Mutating a minibinder against a DUF3127 domain-containing protein

The starting design is a three-helix minibinder of 67 residues, set against the strands and loops of a DUF3127 domain-containing protein from Prolixibacteraceae.

Target: MSLQVTGKIQQILKPESGVSRAGKEWKKQEFVIETEEQFPRKVCFTLFGDKSSLLDGFSEGDEVDVSFNLESREFNGKWYHNINAWKLDKKQGEGSLPEPPPEFRPEDIPPEPADDSDSSDLPF

Starting design: SPPPLSPADERMVRFANLVEFNVADYMSPEEMYNAIDILRDMAEEAESEDVREFLYEIIRMVRRYLQ

Predicted complex (target, then binder):
């Protein structure tokens, strides 16, 4: 199964690049999404090499479905972790997505801990 | 315990990790040749011998995919 997550692009970081002495180029680009979950989280993805072009046509605020891999490598007792994106799709749908119901706001629920008062009616 | 890697050596390790992760499924042969040249440049400038050995390990891995 592939790993996928949906979210809204929060930040597109500046691309990083360099050139070897032989004139060979490398590039990476990072971007951050905020996930579409009950408790949203930020995820910073890396696009390596030619995958950096996947961000062409995307902007901050766009809803995206990101396909990615997780990798870790131990080196000298330290773990290095990467979240490597390899596919970006605009959120699919025939138009607007229905907003999920907003999370509860405190004022929408009475703060009443009363479980219970219904067992006794007024006696008259 | 050993001191932390220099910022330059740290960047080399991170680049080598990206190559390692992407070589099997997401790199073209042209990107693989480019990565080898870049890793050689890094290995010549690496301060840590452990970093240099790691960079050569990744070079050998990439070459295996080009055969």
């Amino acid at each position: 199964m592939s790993l996928q997550v949906t979210g809204k692009i929060q930040q597109i970081l500046k691309p990083e690049s360099g050139v070897s002495r032989a004139g060979k180029e490398w590039k990476k680009q990072e971007f951050v999404i905020e996930t579409e979950e009950q408790f949203p989280r930020k995820v910073c993805f890396t696009l390596f090499g030619d995958k950096s072009s996947l961000l062409d046509g995307f902007s901050e605020g766009d809803e995206v479905d990101v396909s990615f891999n997780l990798e870790s490598r131990e080196f000298n007792g330290k773990w290095y972790h990467n979240i490597n994106a390899w596919k970006l799709d605009k959120k699919q749908g025939e138009g607007s997505l229905p907003e999920p119901p907003p999370e509860f706001r405190p004022e929408d629920i009475p703060p009443e801990p009363a479980d219970d008062s219904d067992s006794s009616d007024l006696p008259f | 315990s050993p001191p932390p890697l220099s910022p330059a050596d740290e960047r080399m390790v991170r680049f080598a990790n990206l190559v390692e992760f992407n070589v099997a499924d997401y790199m073209s042969p042209e990107e693989m040749y480019n990565a080898i040249d870049i890793l050689r440049d890094m290995a010549e400038e690496a301060e840590s011998e452990d970093v240099r050995e790691f960079l050569y390990e990744i070079i050998r891995m990439v070459r295996r995919y080009l055969q």

Helix 1 lies across the target's strands, covering the aromatic residues W26, F48, F75 and Y80. Helix 2 runs past target S20, R21 and K24, while helix 3 meets target R73, F75 and N76. All structures and binding outcomes here are computed, so experiments could show something different.

1. With F21→Q in the binder, predicted binding to the target goes up. On helix 1, F21 simply rests against target E71. Q21 keeps that contact and hydrogen bonds to the E71 backbone and to target N82 and N84. An amide can both donate and accept hydrogen bonds, which probably suits this polar patch better than a phenyl ring. This design becomes the current lead.

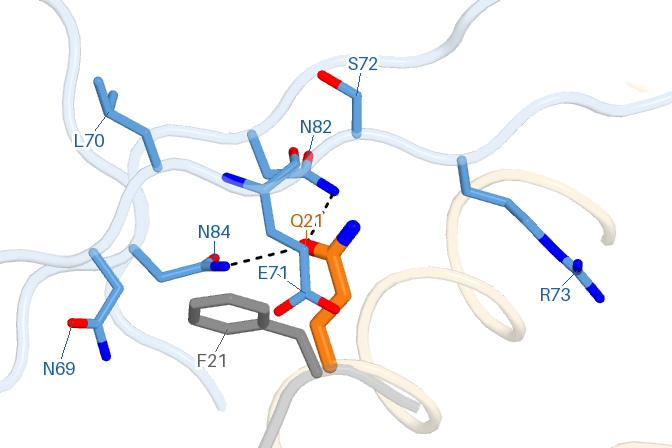
F21→Q near target E71, N82 and N84, with the old side chain gray, the new one orange and target residues blue. In every panel, a dashed line is a polar contact in that particular model; the description keeps to bonds found in a majority of the models.

2. Computationally, the binder carrying E31→D/D50→S/V51→A binds far less favorably than the current lead. Shortening binder E31 removes its hydrogen bond to the backbone of target D50. On helix 3, S50 still hydrogen bonds to target N76 but no longer packs against it, and A51 only grazes target F75. Every side chain gets smaller, so lost reach is a plausible cause, though no single mutation can be blamed.

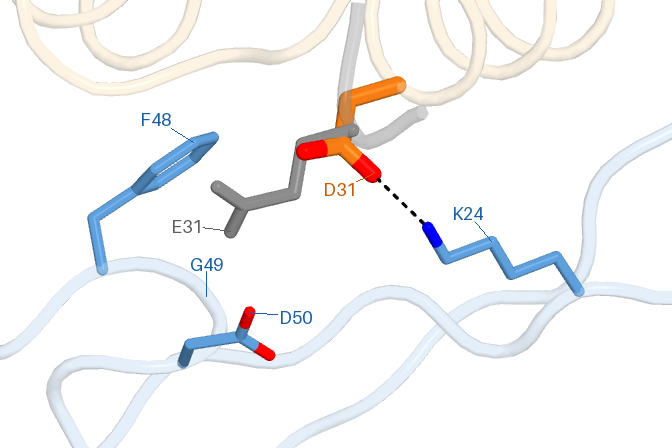
E31→D beside target K24, F48, G49 and D50.

3. Were the binder to take on E10→F/N17→Q/I38→E, the expected result would be a loss of binding. F10 stays against target Y80 but cannot keep E10's hydrogen bond to it. Q17 reaches Y80 and bonds to the backbone of target R73, while E38 trades contact with target S20 for a hydrogen bond to target W26. These gains may be outweighed by the lost bond or by a charge replacing a hydrophobic side chain.

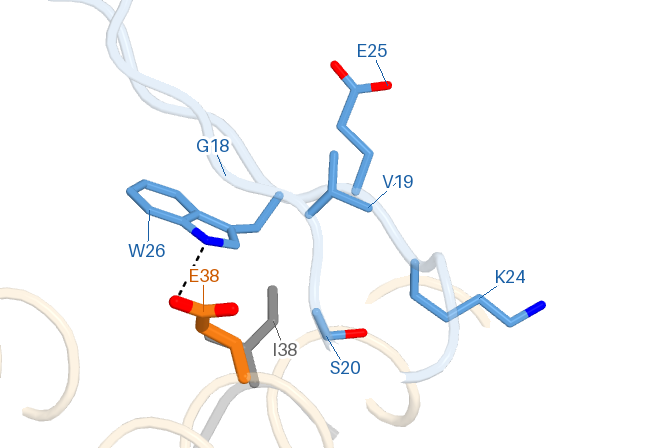
I38→E beside target S20, K24 and W26.

4. Prediction for the binder: I38→F makes it bind the target about as well as before. On helix 2, I38 touches target S20 and W26, whereas F38 lies along target G18, V19 and S20 and leaves W26. Binder N34 also loses its hydrogen bond to the backbone of target E25. Gains and losses appear to cancel, and the current lead stands.

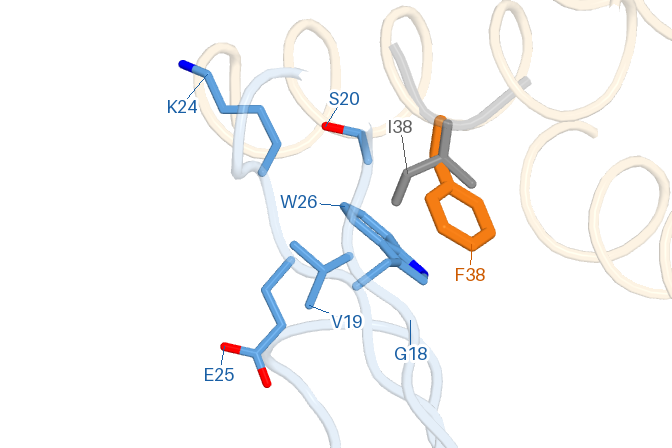
I38→F beside target G18, V19, S20 and W26.

5. If you make V51→Y in this binder, modelled binding drops sharply. V51 on helix 3 sits against target F75, and the tyrosine variant cannot be placed on the target with confidence. The larger ring may not fit there, but without a reliable structure that remains a guess.

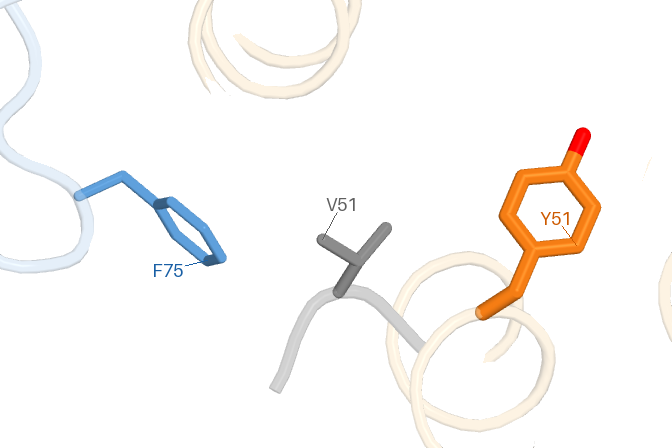
V51→Y near target F75, with the variant laid onto the earlier design's pose.

6. In the computation, the binder carrying N17→I/I38→F/R40→T compares very favorably with the current lead. I17 keeps N17's contact with target R73 and adds target Y80. F38 now spans target G18, V19, S20, K24, E25 and W26, while binder position 40 makes no lasting contact before or after. Since I38→F alone changed little, the gain seems to need at least one of its companions, perhaps through broader nonpolar packing at both 17 and 38. All three mutations join Q21 in the current lead.

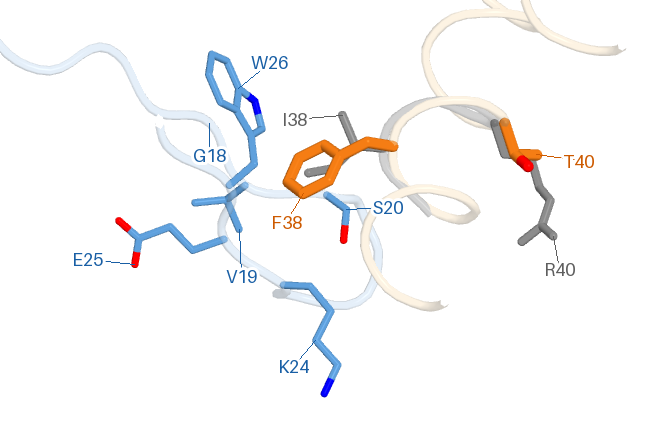
I38→F/R40→T, with target G18, V19, S20, K24, E25 and W26.

7. Giving the binder Q21→F/F38→I/D50→N results in a predicted loss of binding. F21 lies against target E71, S72, R73 and N82 but forfeits the hydrogen bonds to N82 and N84. I38 covers only target S20 and W26, and N50 retains the hydrogen bond to target N76. The two reversions plausibly account for the loss, although their effects are not isolated.

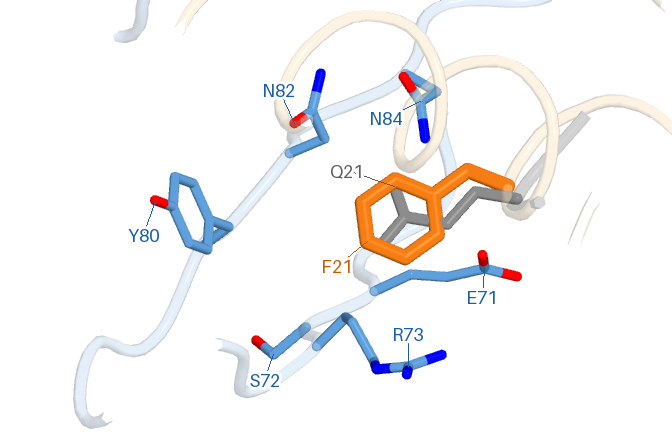
Q21→F among target E71, S72, R73, N82 and N84.

8. Q21→K/Y26→D/F38→W is predicted to make the binder bind the target worse. K21 touches target E71 but makes none of glutamine's hydrogen bonds. In the binder loop after helix 1, Y26 packs against target K51 and W86 and hydrogen bonds to target N69, whereas D26 merely brushes K51. W38 preserves much of phenylalanine's coverage, which suggests that the cost lies mainly at 21 or 26.

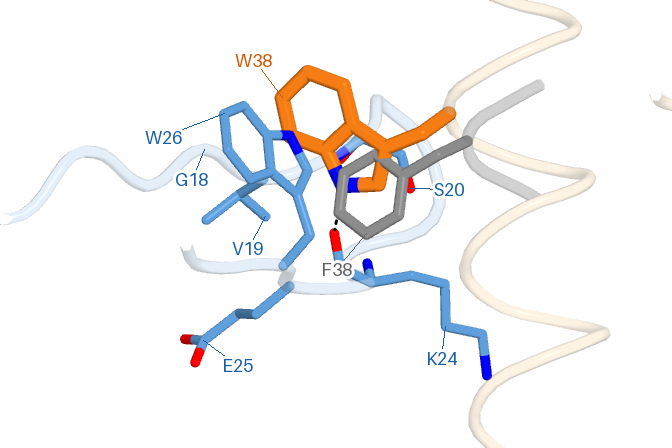
F38→W beside target G18, V19, S20, K24 and W26.

9. With Q21→F/F38→I/T40→E in the binder, computed binding goes down steeply. F21 again gives up the bonds to target N82 and N84, and I38 again retreats to target S20 and W26. Like T40, E40 has no stable partner on the target. The contacts do not clearly explain why the loss exceeds that of design 7.

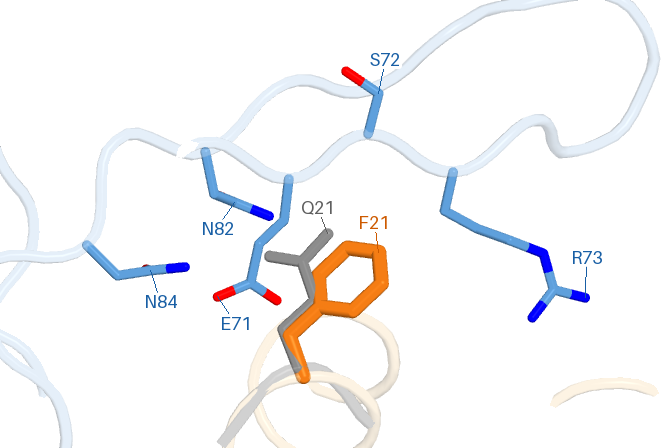
Q21→F beside target E71, S72, R73, N82 and N84.

10. Computationally, the binder carrying E53→R binds comparably to the current lead. Neither side chain at this helix 3 position engages the target consistently, which is probably why reversing the charge matters so little. The mutation is not kept.

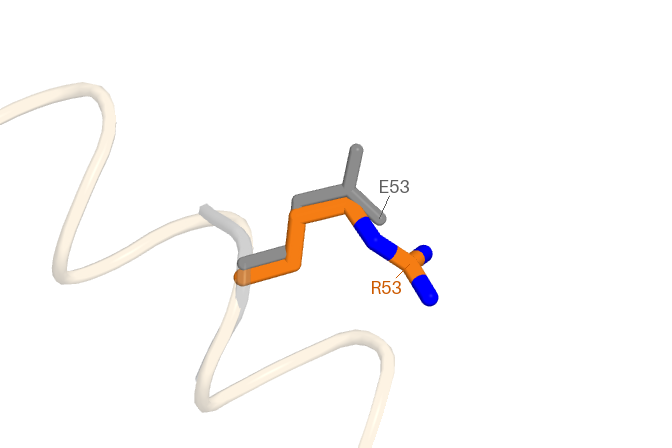
E53→R, with no target residue near enough to be drawn.

11. Were the binder to take on V19→Y/E20→Q/Q21→H, the predicted result would be a large loss of binding. Y19 meets target F48 as valine did, but binder F15 loses its contact with that ring. Q20 replaces a salt bridge to target R73 with a hydrogen bond, and H21 bonds to target N82 but not N84. Crowding around F48 and weaker polar pairing may both contribute.

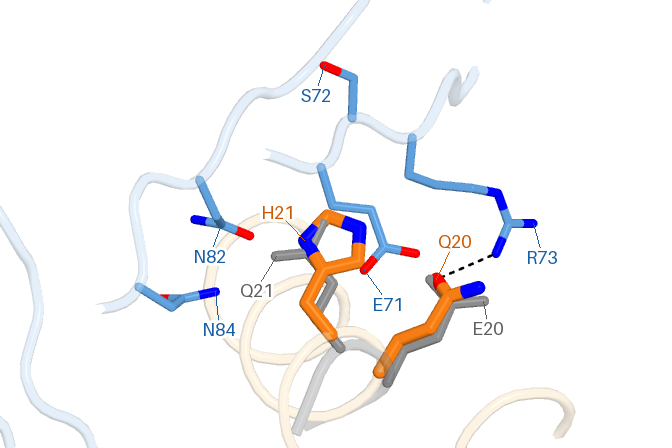
Q21→H/E20→Q near target E71, R73, N82 and N84.

12. Prediction for the binder: E20→W/N22→Y/N34→W makes it bind the target worse. W20 rests on target R73 without the salt bridge, and W34 touches target K24 just as N34 did. Y22 keeps contact with target F48, adds hydrogen bonds to the backbone of target T46 and F48, and reaches target K51 and N84. As in design 11, losing the charge at binder position 20 is one possible cause.

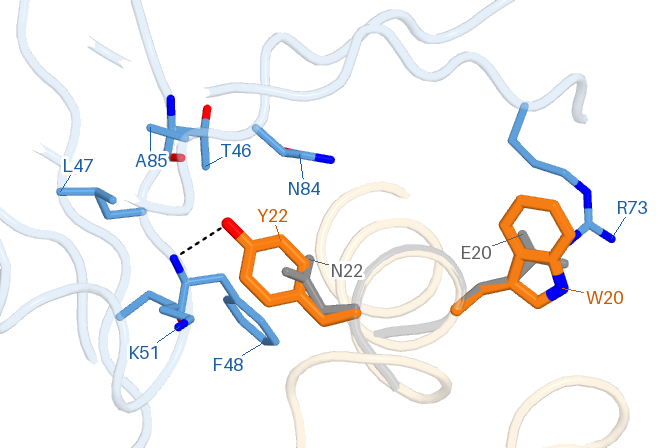
N22→Y/E20→W with target T46, F48, K51, R73 and N84.

13. If you make S1→G in this binder, predicted binding stays about level. The binder's first residue has no persistent target contact in either form. A hydrogen bond appears between binder N22 and target K51 without evident benefit, and the current lead keeps S1.

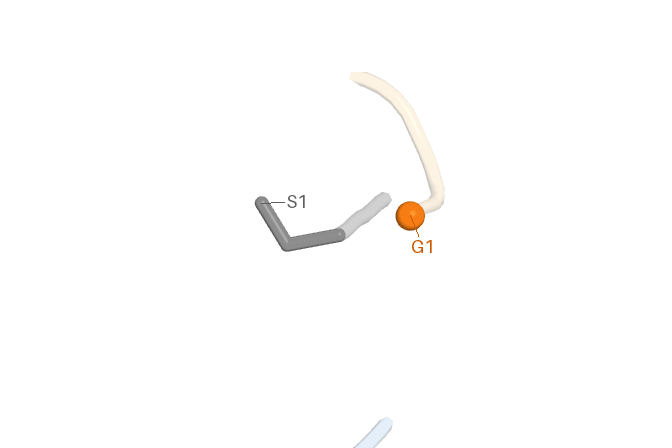
S1→G, with the old binder laid onto the new pose and no target residue near enough to be drawn.

14. As modelled, the binder carrying E44→Q binds much like the current lead. The salt bridge from helix 2 to target R21 becomes a hydrogen bond. Binder D41 also pairs with that arginine, which may make the charge at 44 dispensable. E44 stays.

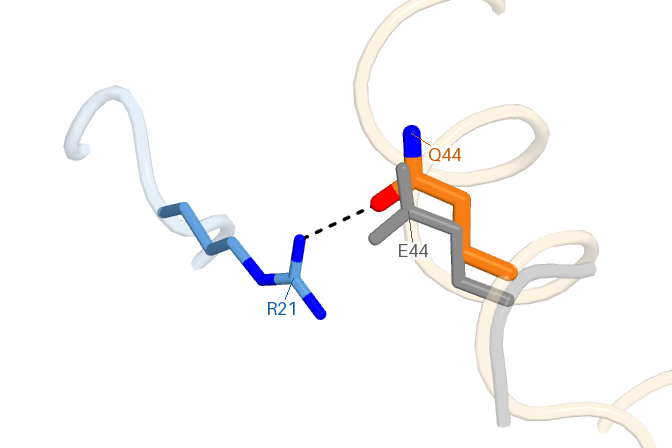
E44→Q beside target R21.

15. Were the binder to adopt V13→I/L18→Y/N34→E, a large loss of binding would be expected. I13 keeps valine's contacts with target F75 and Y80. L18 nestles among target K28, T46, F48 and N82, whereas Y18 reaches only F48 and N84. E34 leaves target K24 and brings its negative charge near target D50, on which binder E31 loses its hold. Poor fit at 18 and repulsion at 34 are both plausible causes.

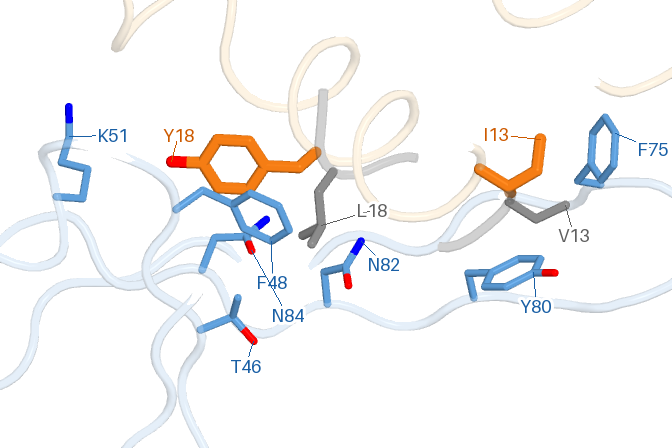
L18→Y/V13→I with target T46, F48, F75, Y80, N82 and N84.

16. L5→I is predicted to leave binding essentially unchanged. In the binder's opening loop, L5 only skims target F75 and Y80, and I5 only skims Y80. So light a contact probably offers little to gain or lose, and the mutation is not carried forward.

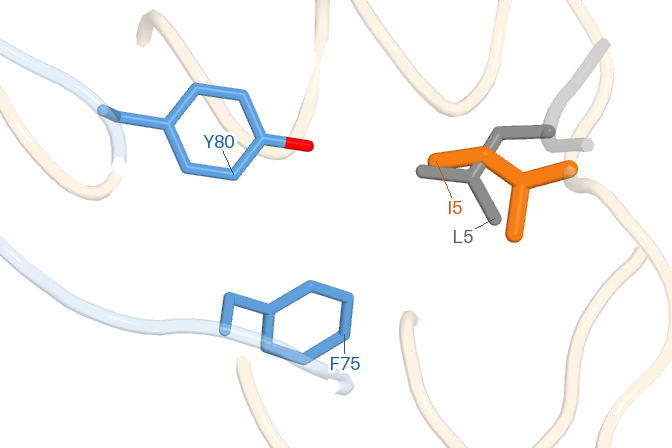
L5→I near target F75 and Y80.

The best design overall is design 6, which carries N17→I/F21→Q/I38→F/R40→T relative to the start. It is predicted to bind far better than the starting design, and its interface is modelled with confidence.

Final design: SPPPLSPADERMVRFAILVEQNVADYMSPEEMYNAIDFLTDMAEEAESEDVREFLYEIIRMVRRYLQ

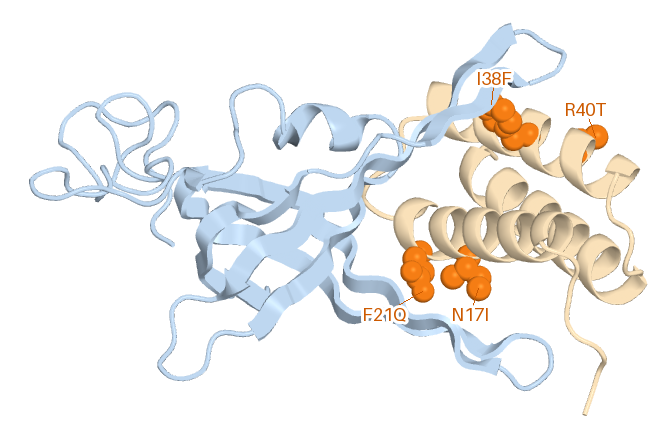
The final complex, with the target pale blue, the binder pale orange and side chains that differ from the start as orange spheres.

For this target, the predictions favor a hydrophobic face on helix 1, with binder V13 and I17 against target Y80, and binder F15, L18 and V19 around target F48. Beside that face they favor glutamine at 21, bonded to target N82 and N84, the only substitution that improves predicted binding on its own. Phenylalanine at 38, spread from target G18 to W26, is favored in combination with I17 and T40.

Designs that remove the E20 salt bridge to target R73, the ring of binder Y26 or the reach of binder E31 all fare worse, although each carries other mutations too. The same caveat applies to avoiding tyrosine at binder positions 18 and 19 and glutamate at 34 and 38. At binder position 51, facing target F75, the predictions favor a compact valine, and tyrosine alone is enough for a large computed loss. Binder positions 1, 5, 44 and 53 tolerate the substitutions tried, with no predicted gain.